The target is an ArsR family transcriptional regulator from Archaea.

Target sequence: MSANASQNTQEQSDRWDPVRELPPSAKLVAKELDHNDRLTQTELAEATLLSTRTIRQAVSRLEAVGAVESRVSFRDARKQLYTLSL

Starting minibinder sequence: SKEEYERRIEAIAKKVKENPELVKNDPSREDIIEAVEKAKSPKEVEAALELYEIYLKHIKSPEEAEEFREAIKENPGEYEEVAKNFKAAMKVAR

Structure prediction before any mutation:
Amino acid sequence: MSANASQNTQEQSDRWDPVRELPPSAKLVAKELDHNDRLTQTELAEATLLSTRTIRQAVSRLEAVGAVESRVSFRDARKQLYTLSL
Amino acid sequence: SKEEYERRIEAIAKKVKENPELVKNDPSREDIIEAVEKAKSPKEVEAALELYEIYLKHIKSPEEAEEFREAIKENPGEYEEVAKNFKAAMKVAR
Repeated sequence: MSANASQNTQEQSDRWDPVRELPPSAKLVAKELDHNDRLTQTELAEATLLSTRTIRQAVSRLEAVGAVESRVSFRDARKQLYTLSL
Repeated sequence: SKEEYERRIEAIAKKVKENPELVKNDPSREDIIEAVEKAKSPKEVEAALELYEIYLKHIKSPEEAEEFREAIKENPGEYEEVAKNFKAAMKVAR
């Protein structure tokens, strides 16, 4: 009987697993952050062609699954910068 | 062809109506026609129809439906780019 190595390394080899069940808007934001690190919500909206309301919802979903982190901008404390944490 | 586009529009609209929990936020037949009419080229018509076909496959809630409609409404004539973005997103975690 051949042994199929069912590997528990799928999460390591597929870094995107945490966003698998999220809507396309959240996946698009995550992909954009992989390409362009440290973006504001406004910059994400411009890059994705999604509304700022959609971006706010998408980053919230991503934070909930641990895919994105936010930090206060050193240049403008009223803004948050988002980074992919996958 | 025009007949193919009309068939696709009708198929999309029919499937949207079969989802009664999303009707309020789902695109109407008129929304799909408007996007097609605002398309600036045959490639943009194809992209608009492709976007609504993506909608049928992936949008599962009224909130997501509203997000999708806003992206199309805010970017008239840029449907190829919007479609490219959503297709790329779908590849992130198949």

All structures and binding effects described here are computed, not measured.

The first mutant changes the binder's V to P at position 92 and A to G at position 93. Honestly, it looks like a step backward in predicted binding. Neither it nor the starting design settles convincingly onto the target, so there are no contacts to explain the result. In general, proline restricts a loop's backbone, while glycine loosens it and offers no side chain for packing. The starting design remains the template, the best design so far, on which each new mutant is built.

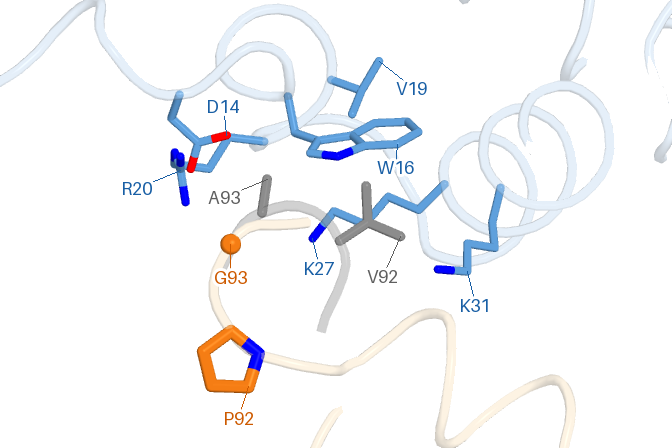
V to P at position 92 and A to G at position 93, with old side chains in gray, new ones in orange and target residues, including W16, R20, K27 and K31, in blue. Throughout, dashed lines are the polar contacts of just the one model drawn; the text counts only contacts that most of the models share.

Against the template, I to M at position 59 with M to L at position 90 is predicted to make a far better binder. A well-defined complex now appears, in which the binder's loop residue M59 rests against target P24 and L90, in helix 6, grazes the same proline. Nonpolar side chains suit a proline ring, but the old residues were nonpolar too, so shape may be what matters. Neither mutation can take the credit alone, and both enter the template.

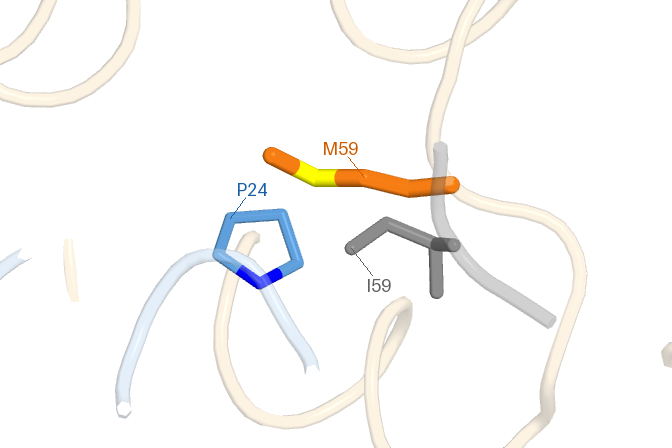
I to M at position 59, shown with target P24.

For E to K at position 78 with R to E at position 94, the predicted binding outlook is positive. Both sit in binder loops. E78 brushes target L49, whereas K78 has no lasting contact here. R94 forms a backbone hydrogen bond to target R20, whereas E94 only skims target D14 and R20. Elsewhere, binder F86 gains packing against target L50, while binder E66 and E67 lose their salt bridges to target R53 and R61. This mixed exchange does not clearly explain the gain. Both mutations carry forward.

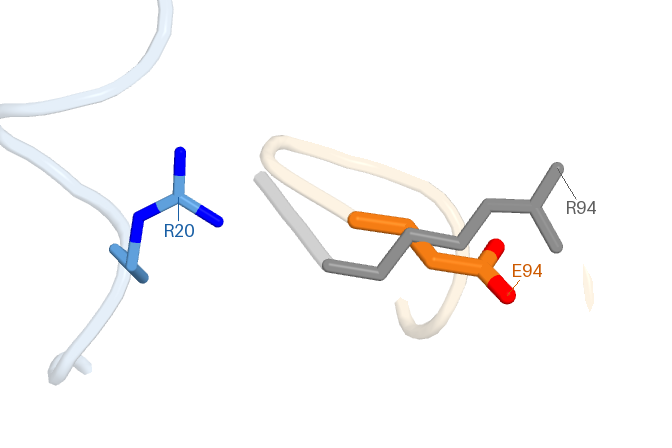
R to E at position 94, shown with target R20.

Given E to F at position 64 and E to Y at position 74, the mutant is expected to fall short of the template in binding. In binder helix 5, position 64 shifts from target P23 to P24, and position 74 loses its contact with target S51. Binder E63 and E67 find new contacts at target P23 and S25, but E67, V82 and F86 come away from target T54, L49 and L50, respectively. The aromatic rings may nudge the binder toward one end of the site. Neither is kept.

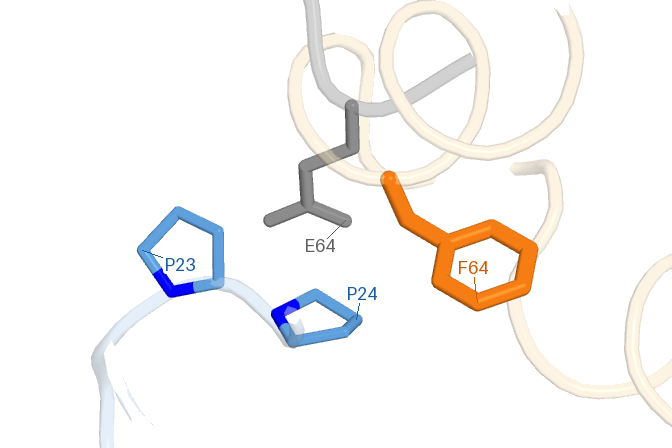
E to F at position 64, shown with target P23 and P24.

For the binder in complex with the target, R to E at position 7 with M to I at position 59 is modelled as an affinity-enhancing change. Position 7, in helix 1, has no stable target contact before or after. The restored I59 touches target P24 more lightly than M59 does, so methionine is evidently not required there. Binder E67 regains its salt bridge to target R61, a possible indirect source of the gain. This mutant becomes the template.

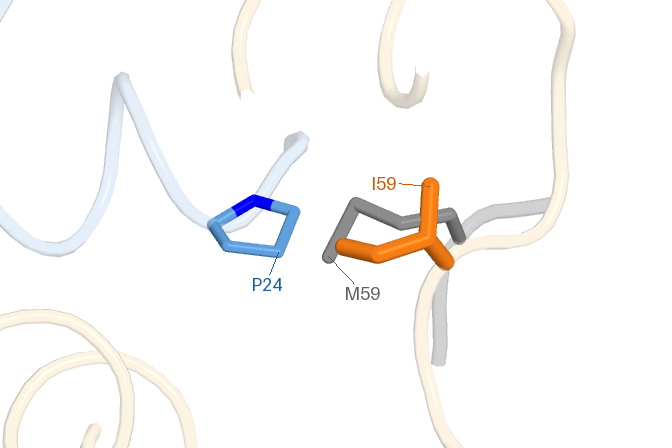
M to I at position 59, shown with target P24.

The next mutant carries L to V at position 90, and honestly, its predicted binding looks like a wash. In the current template L90 lies against target P24, and the smaller valine does the same, suggesting that either branched nonpolar side chain serves. Packing of binder E70 on target S51 and of binder A88 on target K31 drops away at no evident cost. The template keeps L90.

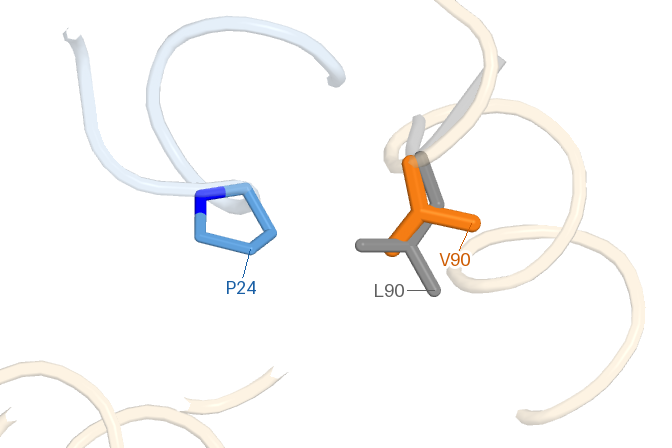
L to V at position 90, shown with target P24.

Compared with the template, E to N at position 70 with A to E at position 89 is predicted to leave a far poorer binder. In the template, E70 hydrogen-bonds to target S51 and T54 and forms a salt bridge with R53, while binder A89 nestles among target P24, K27 and L28. The mutant has no reliable bound arrangement. Asparagine lacks the charge for the salt bridge, and glutamate probably crowds the alanine's niche, so either could be responsible. Both are dropped.

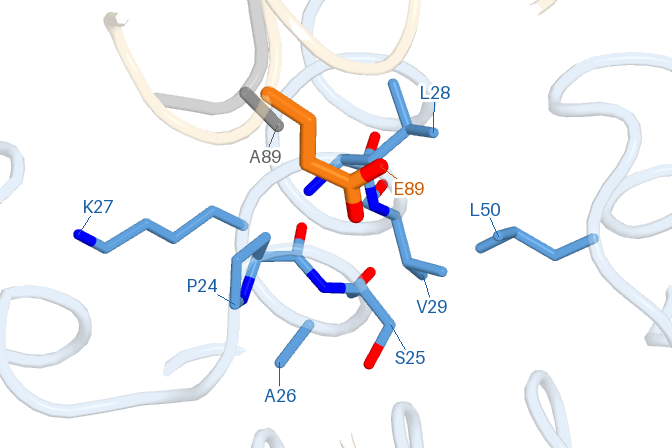
A to E at position 89, laid onto the template's pose, with target residues including P24, K27 and L28.

With E to L at position 64 and E to S at position 70, the computed binding outlook is strongly negative. Binder E64 lies across target P23 and P24 in the template, and E70 engages target S51, R53 and T54. After the mutations, the binder cannot be placed with confidence. Serine can form hydrogen bonds, but it is neutral and probably too short to replace E70, although the leucine may share the blame. The template stands.

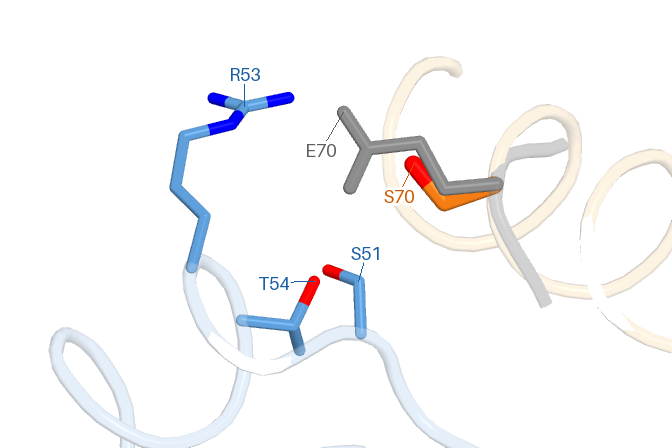
E to S at position 70, shown with target S51, R53 and T54.

Given N to S at position 85, the mutant is expected to bind far less well than the template. N85, in binder helix 6, leans on target L28 and hydrogen-bonds to the backbone of target T48. With serine, no convincing complex forms. Because this mutation comes alone, the loss can be assigned to it. Asparagine's amide likely has the reach and geometry to meet the target backbone, which a shorter hydroxyl side chain lacks. N85 stays.

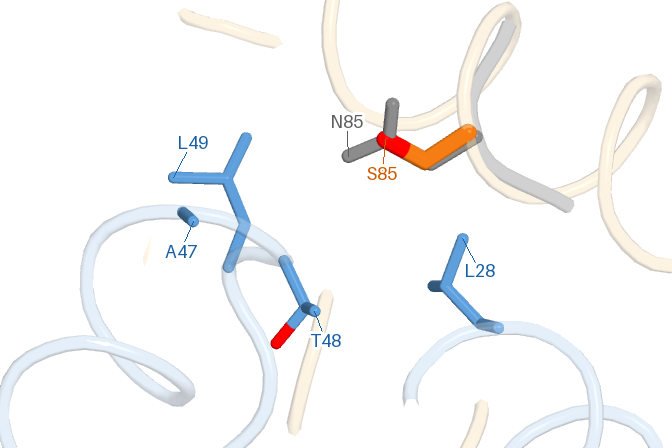
N to S at position 85, shown with target L28, A47, T48 and L49.

In the modelled complex, S to I at position 28 is an affinity-enhancing change. This residue sits in binder helix 3 and makes no sustained contact with the target in either form. The only contact change is that binder E70 stops packing against target S51, though their hydrogen bond remains, and this does not explain the gain. Isoleucine might steady the binder's own fold, but that is conjecture. I28 joins the template.

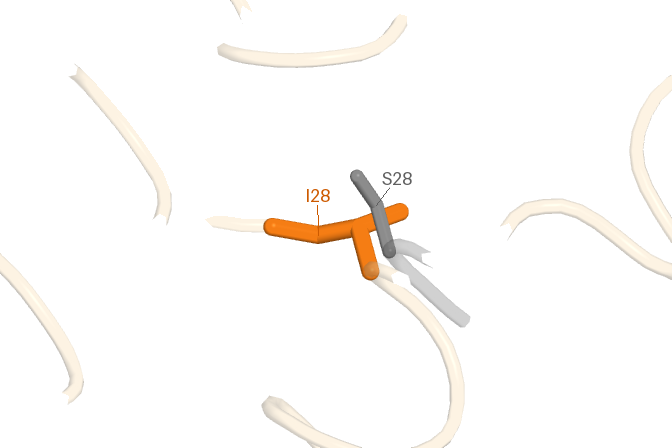
S to I at position 28, with no target residue near enough to be drawn.

Honestly, the mutant with E to K at position 64 and K to Y at position 78 looks like a large step backward in predicted binding. In this template, E64 contacts target P23 and P24, and K78 now rests on target L49. The mutant finds no dependable position on the target. One mutation reverses a charge and the other replaces a flexible chain with a bulky ring, and their effects cannot be separated. Neither carries forward.

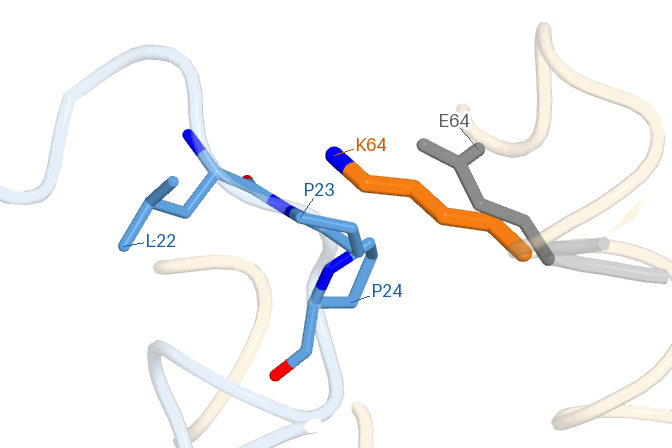
E to K at position 64, laid onto the template's pose, with target L22, P23 and P24.

Against the template, K to V at position 78 with A to L at position 89 is predicted to give a much weaker binder. The contacts of binder K78 with target L49, and of A89 with target P24, K27 and L28, give way to an uncertain complex. Both glutamate and leucine at position 89 now accompany large losses, which hints that size is the problem, although neither was tried alone. The template is unchanged.

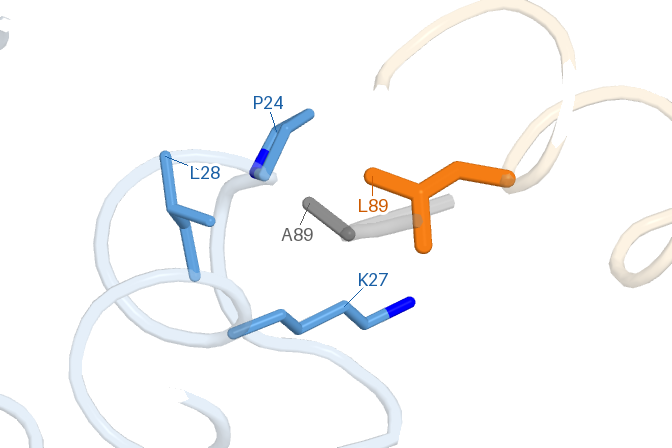
A to L at position 89, laid onto the template's pose, with target P24, K27 and L28.

For E to D at position 64 with E to R at position 70, the predicted binding outlook is sharply negative. No trustworthy binding geometry remains. Aspartate keeps the charge of binder E64 but has less reach toward target P23 and P24. Arginine puts a positive charge where binder E70 pairs with target R53, plausibly turning attraction into repulsion. The template retains both glutamates.

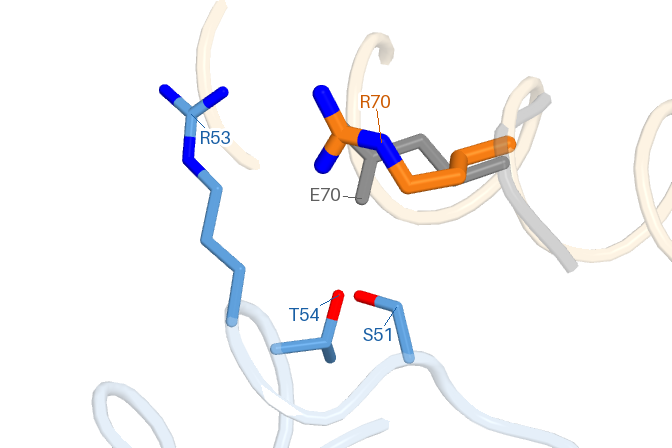
E to R at position 70, shown with target S51, R53 and T54.

Given E to A at position 74 and E to W at position 81, the mutant is expected to fall far below the template in binding. Binder E74 sits against target S51 and E81 against target L49, but the mutant's placement is unresolved. Alanine may give up useful contact, and tryptophan may be too bulky even beside a nonpolar leucine. Both mutations are set aside.

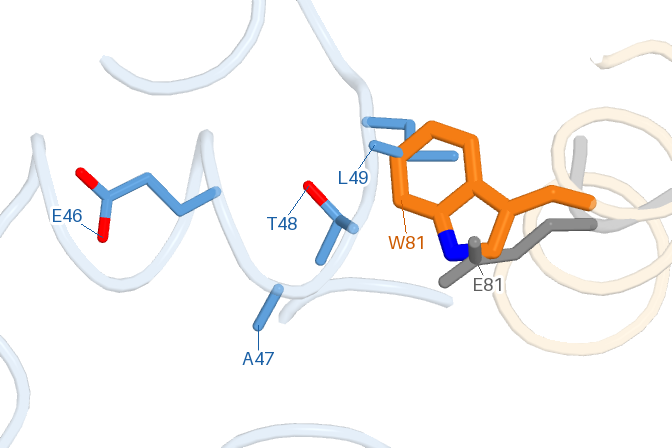
E to W at position 81, laid onto the template's pose, with target E46, A47, T48 and L49.

For the binder on its target, E to R at position 67 with E to Q at position 74 is computed to be a strongly affinity-reducing change. In the template, E67 hydrogen-bonds to target S25, packs against T54 and pairs with R61, while binder E74 meets target S51. The mutant has no well-defined interface. Removing negative charge from helix 5 and bringing an arginine toward target R61 probably suits this basic surface poorly. Neither mutation is retained.

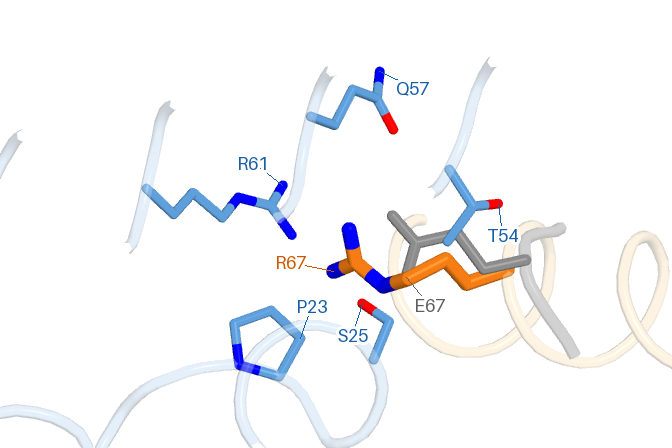
E to R at position 67, laid onto the template's pose, with target residues including S25, T54 and R61.

Another mutant combines E to M at position 74 with A to E at position 93, and honestly, the prediction looks like a big step backward. M74 preserves the contact with target S51. E93 keeps the backbone hydrogen bond to target R20 but trades alanine's packing on target W16 and R20 for packing and a salt bridge with K27. Binder E66 loses the salt bridge it has in this template to target R53, and binder F86 and A88 leave target L50 and K31. A new ion pair apparently need not repay losses across the interface. The template stays.

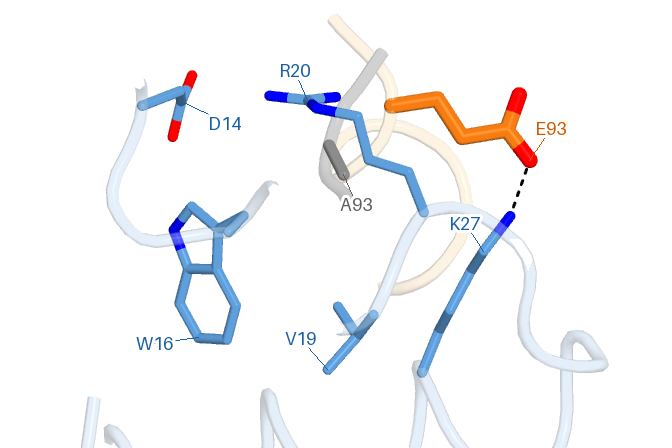
A to E at position 93, shown with target residues including W16, R20 and K27.

Against the template, E to A at position 81 is predicted to leave binding about unchanged. Alanine only grazes target L49, where glutamate packs against it, and the contacts of binder K78 with target L49 and binder A89 with target K27 also lapse. The glutamate thus seems dispensable, suggesting that the earlier loss with W81 came from its bulk, from the accompanying A74, or from both. The template keeps E81.

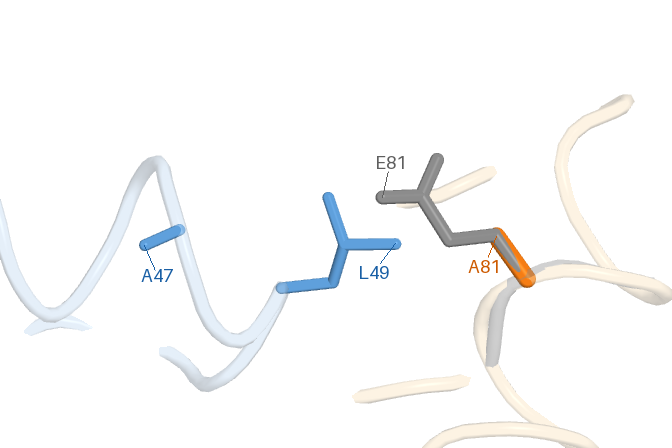
E to A at position 81, shown with target A47 and L49.

The best design overall is the template that acquired I28, and it is predicted to bind far better than the start. It differs by R to E at position 7, S to I at position 28, E to K at position 78, M to L at position 90 and R to E at position 94.

Final sequence: SKEEYEERIEAIAKKVKENPELVKNDPIREDIIEAVEKAKSPKEVEAALELYEIYLKHIKSPEEAEEFREAIKENPGKYEEVAKNFKAALKVAE

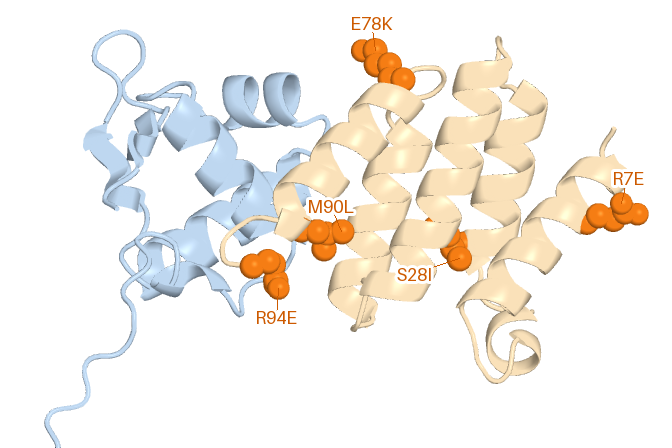
The whole final complex, with the target in pale blue, the binder in pale orange and the side chains that differ from the start as orange spheres.

The predictions favor a binder with an acidic helix 5. Its E66 and E70 pair with target R53 and its E67 with target R61, supported by hydrogen bonds to target S25, S51 and T54. Binder E64 and E74 add packing at target P23, P24 and S51. Every mutant replacing E64, E67, E70 or E74 fares worse, though always with a second mutation present.

In helix 6 and the loop after it, the predictions favor a close fit: asparagine at position 85 for the backbone of target T48, a small alanine at 89, and leucine or valine at 90 against target P24. Binder V82 and F86 cover target L49 and L50, while V92 and A93 meet target W16. Position 81 tolerates alanine. The clearest thing to avoid is shortening N85 to serine. The paired mutants also argue against removing or reversing the negative charges of helix 5, enlarging A89, and disturbing the small nonpolar residues at positions 92 and 93.